Student: The target is a bacterial polymer-forming cytoskeletal protein: MRARRDRVQGTVFVRPGSALVASGVRVIGNVQAENAARVDVVEGSRVGGSIQVKQGGRARVTGSTVVGDIQYDANRQALRADRNQVGGSIRIVGNSGGVAVNGSRVDGNLQCKENAPGPTSGGNVVDGNKEDQCARL

The starting binder is a nanobody: QVQLQESGGGLVQAGGSLRLSCAASGNIPSLYFVGWYRQAPGKEREFVAGIVRSRTSYADSVKGRFTISRDNAKNTVYLQMNSLKPEDTAVYYCAAFLQGSSGVYWGQGTQVTVSS

Where do they meet?

Tutor: The site spans the target's strands and loops, including Ile28, Gly48 and Val67, along with the charged Arg26, Arg46 and Arg91. The nanobody uses its three CDR loops and part of its framework. Numbering is sequential along each chain, with no antibody scheme. All structures and outcomes here are computed predictions, not measurements.

Student: The first step makes two binder substitutions, T56G in CDR2 and G103P in CDR3. Thr56 grazes target Ile28, while Gly103 has no steady contact. What happens?

Tutor: Predicted affinity increases, and this becomes the parent, the design on which further steps build. Gly56 has no steady partner, and Pro103 brushes target Gln85. Binder Arg55 now lies against target Gln9 and Ile28, and the binder's Gly100 backbone hydrogen-bonds to target Arg46. Neither substitution can be credited alone.

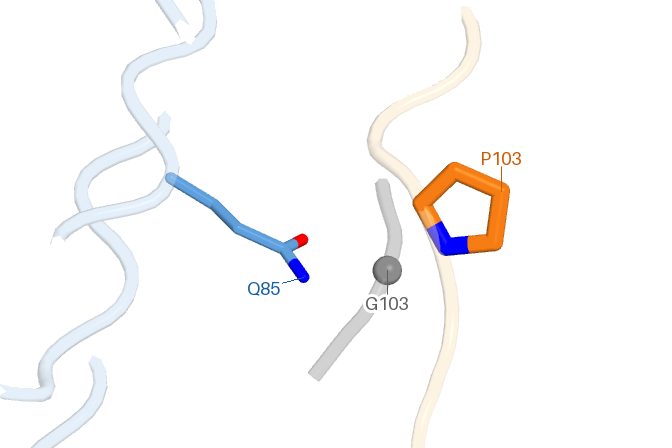
G103P beside target Gln85, with the old residue gray, the new one orange and the target's residues blue. Here and below, any dashes link polar atoms that lie close in one sampled model; the text counts only contacts that most of the models share.

Student: What about S101F in CDR3, where serine lightly touches target Arg46?

Tutor: The predicted effect is negative, so the parent stays. No reliable binding arrangement emerges, leaving no contacts to explain it. Perhaps the loop accommodates a bulky ring poorly.

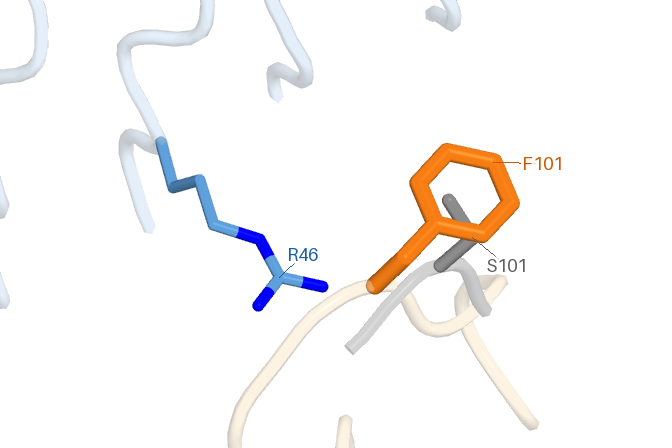
S101F near target Arg46.

Student: Ser57 in CDR2 rests against target Gly10 and Ile28. What does S57A do?

Tutor: It increases predicted affinity and is carried forward. Alanine keeps both contacts. Removing the hydroxyl probably suits a snug spot beside the nonpolar side chain of target Ile28.

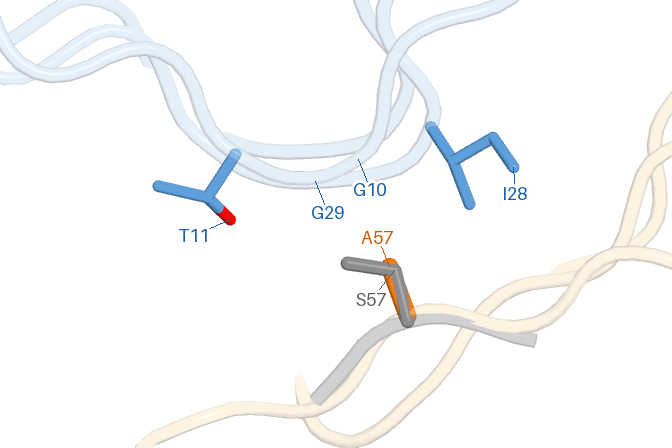
S57A with target Gly10, Thr11, Ile28 and Gly29.

Student: Next come F97M and Q99D in CDR3. Phe97 lies against target Arg46 and Val67, and Gln99 has no steady partner.

Tutor: The predicted effect is positive, and both join the parent. Met97 keeps those contacts and adds target Thr65, while Asp99 makes no lasting contact. Binder Tyr37 reaches target Gly68, and a backbone hydrogen bond to target Arg46 passes from binder Gly100 to Ser101. Flexible methionine may fit better than a ring, or aspartate may complement the target's arginines from a distance.

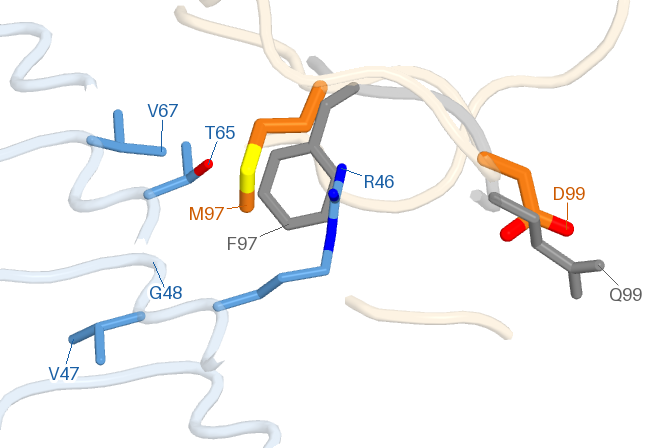
F97M and Q99D with target Arg46, Thr65 and Val67.

Student: And Y32R with I51S? Tyr32 in CDR1 leans on target Arg26, and Ile51 in CDR2 grazes target Ile28.

Tutor: Predicted affinity decreases sharply, and both are dropped. The binder cannot be placed with confidence. The new arginine might repel target Arg26, and losing isoleucine might loosen the support under CDR2.

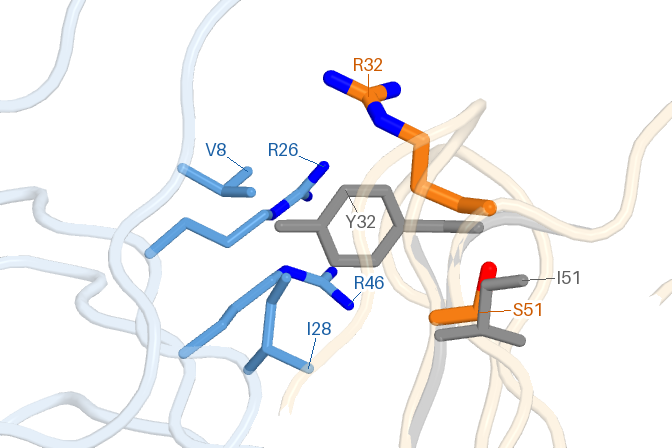
Y32R and I51S with target Arg26, Ile28 and Arg46.

Student: Y32S changes that same tyrosine, this time with A95V in CDR3, where alanine just reaches target Val67.

Tutor: Predicted affinity is about the same, so the parent stands. Ser32 has no steady contact, while Val95 settles against target Val67. Binder Leu31 and Asp99 engage target Arg26, the latter through a salt bridge, but binder Phe47 loses target Asn30 and binder Trp106 loses target Gly87. The gains and losses may cancel.

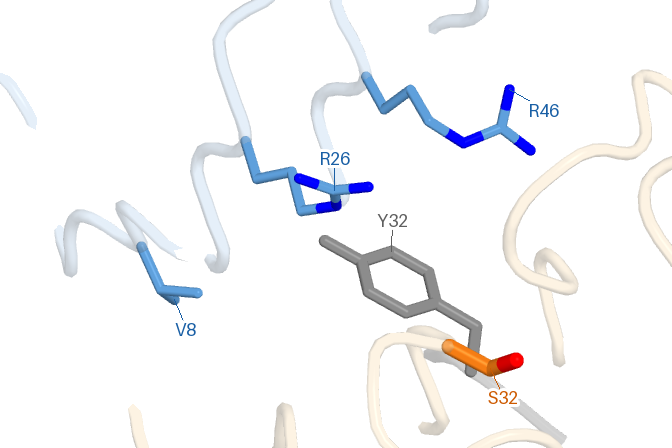
Y32S with target Val8, Arg26 and Arg46.

Student: Val104 in CDR3 sits against target Val67 and Gly87. How does V104T fare?

Tutor: The predicted effect is strongly negative, and valine stays. Of the two contacts, threonine keeps only target Val67. Binder Tyr37 loses target Gly68, binder Ser101 loses its bond to target Arg46, and binder Arg53 comes near the like-charged target Arg26. Threonine is about valine's size, so the likely problem is a hydroxyl in a nonpolar contact.

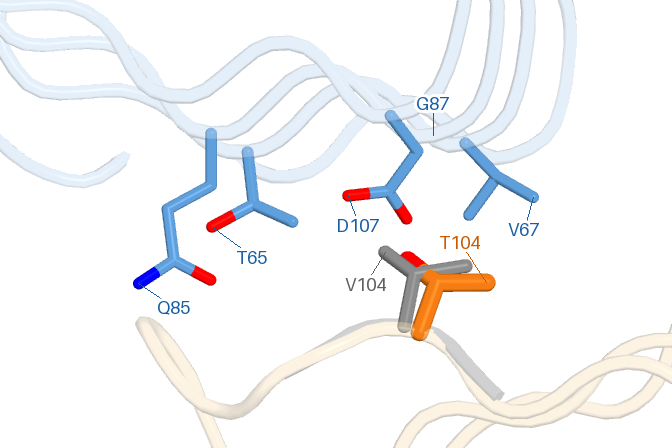
V104T with target Thr65, Val67 and Gly87.

Student: What if V104T comes with Y32F, which removes the hydroxyl from the ring resting on target Arg26?

Tutor: Predicted affinity again decreases greatly, and the pair is discarded. There is no dependable model of the complex. V104T could account for the loss, so this says little about phenylalanine.

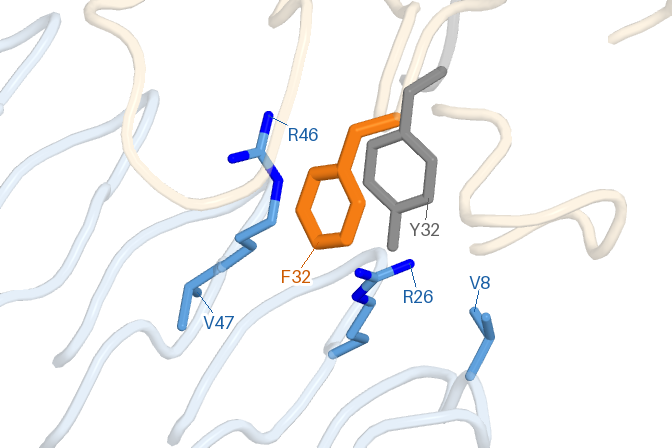
Y32F, laid onto the parent's pose, with target Arg26 and Arg46.

Student: Another step combines Y32F and V104T with V52T and S102A. Binder Val52 contacts target Val8 and Ile28, and binder Ser102 skims target Thr65 and Gln85.

Tutor: The parent is kept, because the predicted effect is strongly negative. The binding geometry is uncertain. Two nonpolar contact residues gain hydroxyls, although V104T may again be explanation enough.

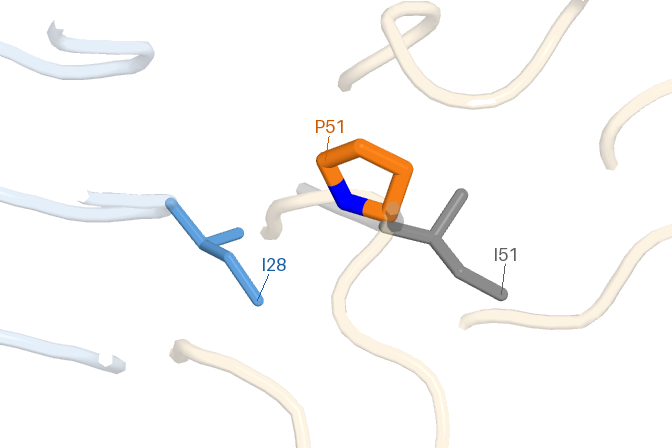
I51P, laid onto the parent's pose, beside target Ile28.

Student: That variant, I51P with A95G, is a separate step on the same parent, just before the four-way combination. Binder Ile51 and Ala95 lightly touch target Ile28 and Val67, respectively. How does it fare?

Tutor: Like the combination after it, it decreases predicted affinity steeply, is dropped, and yields no trustworthy arrangement. Proline removes a backbone hydrogen-bond donor and glycine adds flexibility, so either could unsettle the strands leading into the loops.

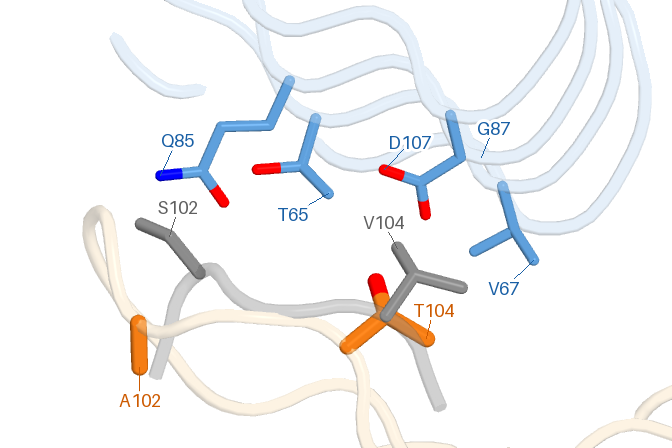
V104T and S102A with target Thr65, Val67, Gln85 and Gly87.

Student: Now take S54T, R55G, G56T and M97L. Ser54 and Gly56 lack steady contacts. Arg55 hydrogen-bonds to the target's Val8 backbone and lies on its Ile28, and Met97 touches target Arg46, Thr65 and Val67.

Tutor: Predicted affinity increases, making this the parent. Leu97 keeps methionine's partners. Thr54 grazes target Val8, while Gly55 and the restored Thr56 brush target Ile28. Binder Val52 loses target Val8, and the bond to target Arg46 returns from binder Ser101 to Gly100. The contacts don't explain the gain, and no substitution is isolated.

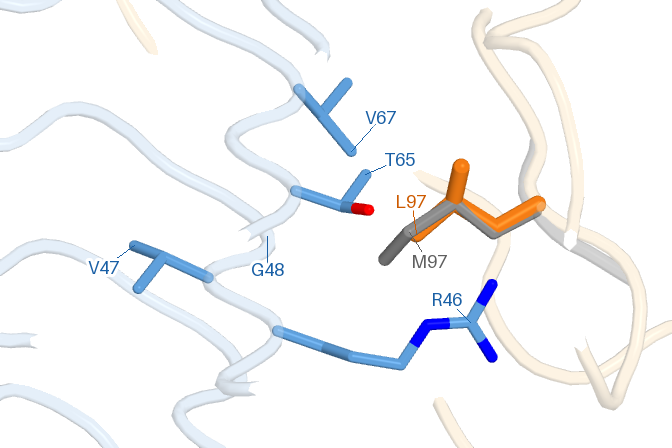
M97L with target Arg46, Thr65 and Val67.

Student: What of Y32A, A57Q, L97W and P103T? Tyr32 now touches target Arg26 and Arg46, and Ala57 meets target Gly10 and Ile28. Leu97 has the partners just described, and Pro103 brushes target Gln85.

Tutor: The predicted effect is strongly negative, and none is kept. The complex cannot be modelled reliably. Glutamine and tryptophan may crowd their sites, while alanine removes a ring from the target's arginines.

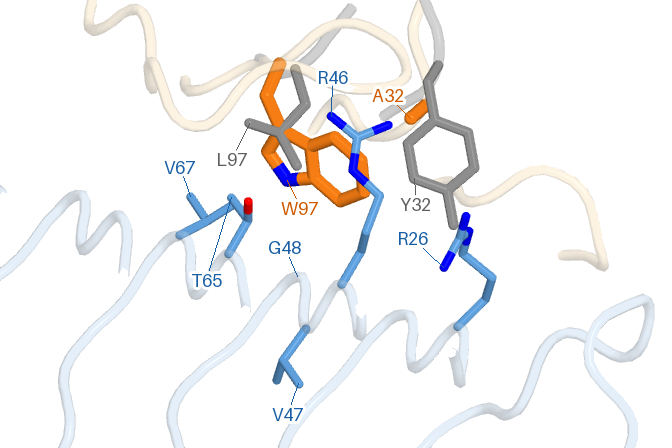
L97W and Y32A, laid onto the parent's pose, with target Arg26, Arg46, Thr65 and Val67.

Student: And P103S alone, at that light contact with target Gln85?

Tutor: The predicted effect is roughly neutral, so proline stays. Serine makes the same glancing contact, binder Ser102 settles against target Gln85, and the bond to target Arg46 shifts from binder Gly100 to Ser101. Proline's rigidity seems dispensable here.

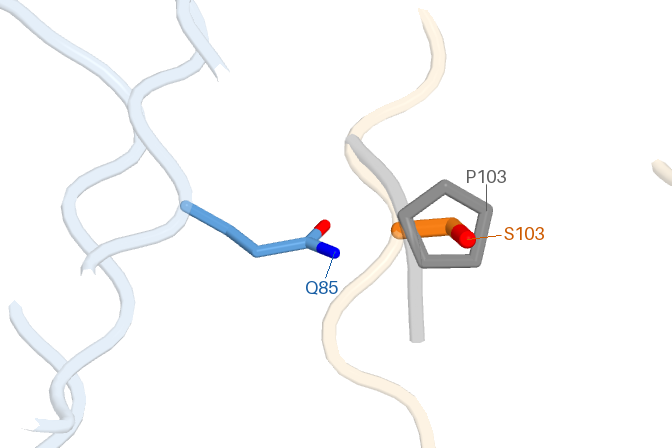
P103S beside target Gln85.

Student: How about G50P with A57L in CDR2? Gly50 just reaches target Ile28, and Ala57 rests on target Gly10 and Ile28.

Tutor: There is a large decrease in predicted affinity, and the parent stands. No convincing placement emerges. Proline may distort the backbone, or leucine may overfill the space that suits alanine.

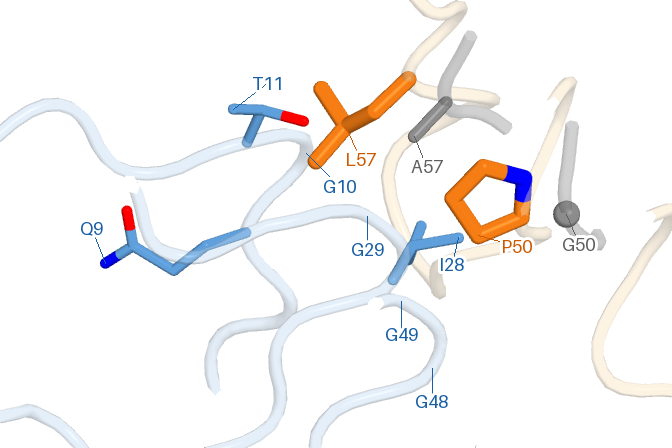
A57L and G50P, laid onto the parent's pose, with target Gly10, Ile28 and Gly29.

Student: Next is Y32F with G100R. Tyr32 lies against target Arg26 and Arg46, and Gly100 bonds to the latter through its backbone.

Tutor: Predicted affinity decreases, so neither is adopted. Phe32 keeps both contacts, but Arg100 loses the hydrogen bond and only grazes target Arg46. Charge repulsion or the loss of glycine's flexibility is plausible, though Y32F may contribute.

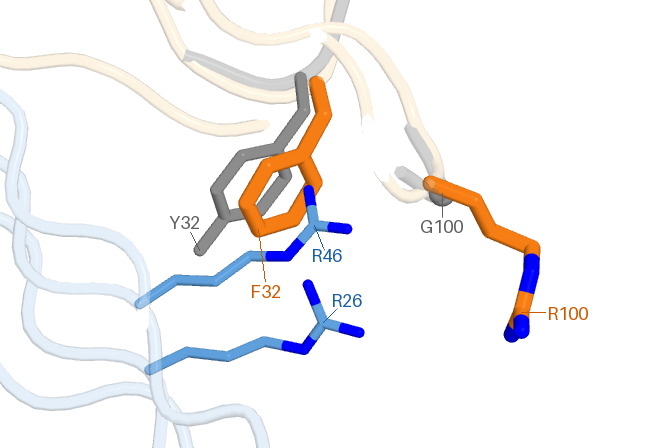
Y32F and G100R with target Arg26 and Arg46.

Student: What do A95I and L97Q do? Ala95 skims target Val67, and Leu97 sits against target Arg46, Thr65 and Val67.

Tutor: Their predicted effect is strongly negative, and both are set aside. The binder's position is too uncertain to read contacts. Isoleucine may be too large, or glutamine too polar beside target Val67.

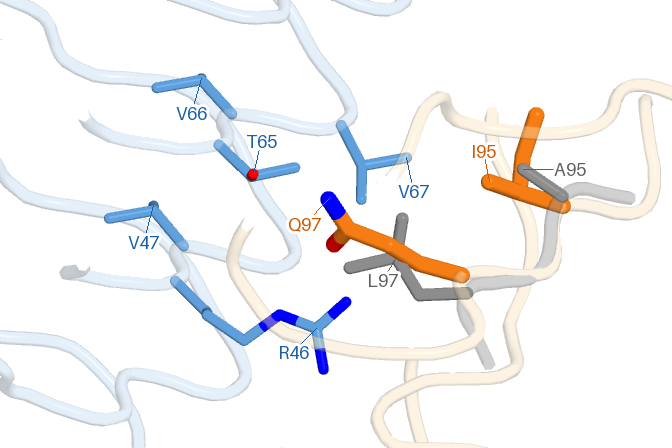
L97Q and A95I, laid onto the parent's pose, with target Arg46, Thr65 and Val67.

Student: And L97P, changing that same leucine alone?

Tutor: Predicted affinity decreases sharply, so leucine stays. Proline touches only target Val67. Target Arg46 loses its contact with binder Tyr32 and its backbone hydrogen bond with binder Leu98, and binder Phe33 loses target Ile28. Proline probably both shortens the side chain's reach and bends the neighbouring backbone.

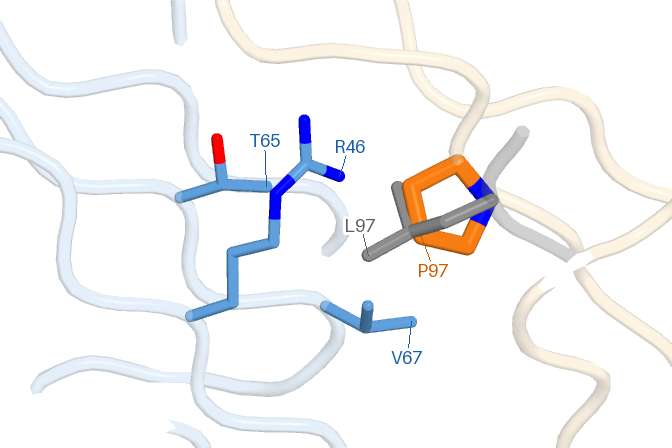
L97P with target Arg46, Thr65 and Val67.

Student: Which design comes out best overall?

Tutor: The current parent, with far higher predicted affinity than the start. Its net substitutions are S54T, R55G, S57A, F97L, Q99D and G103P: QVQLQESGGGLVQAGGSLRLSCAASGNIPSLYFVGWYRQAPGKEREFVAGIVRTGTAYADSVKGRFTISRDNAKNTVYLQMNSLKPEDTAVYYCAALLDGSSPVYWGQGTQVTVSS

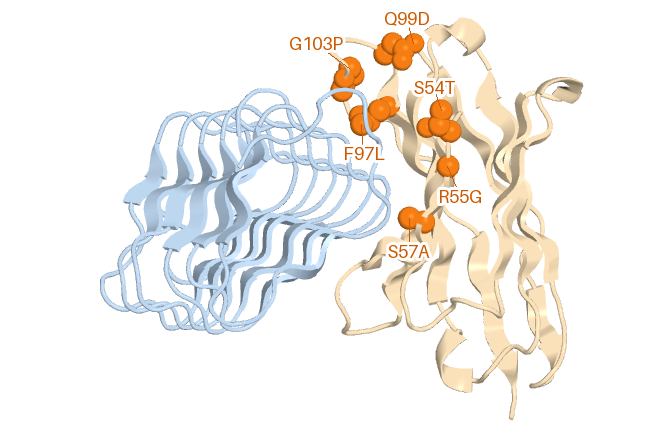
The final complex, with the target pale blue, the binder pale orange and side chains that differ from the start as orange spheres.

Student: So what does this target want from a binder?

Tutor: The predictions favor modest nonpolar side chains around target Ile28 and Val67: alanine at binder position 57, leucine or methionine at 97, and valine at 104. Binder Phe33, Tyr37, Phe47, Val52 and Trp106 fill out the contact surface, and binder Glu44 forms a salt bridge with target Arg91, though no step isolates their contributions.

They also favor a CDR3 backbone that hydrogen-bonds to target Arg46, through binder Leu98 and either Gly100 or Ser101. Binder Tyr32 covers target Arg26 and Arg46, yet serine is tolerated there alongside A95V, and position 103 accepts proline or serine.

The clearest things to avoid in the binder are threonine at 104, proline at 97 and phenylalanine at 101. Bulk at 57, proline at 50 or 51, and arginine at 32 or 100 also look unfavorable, but that evidence comes only from combined substitutions.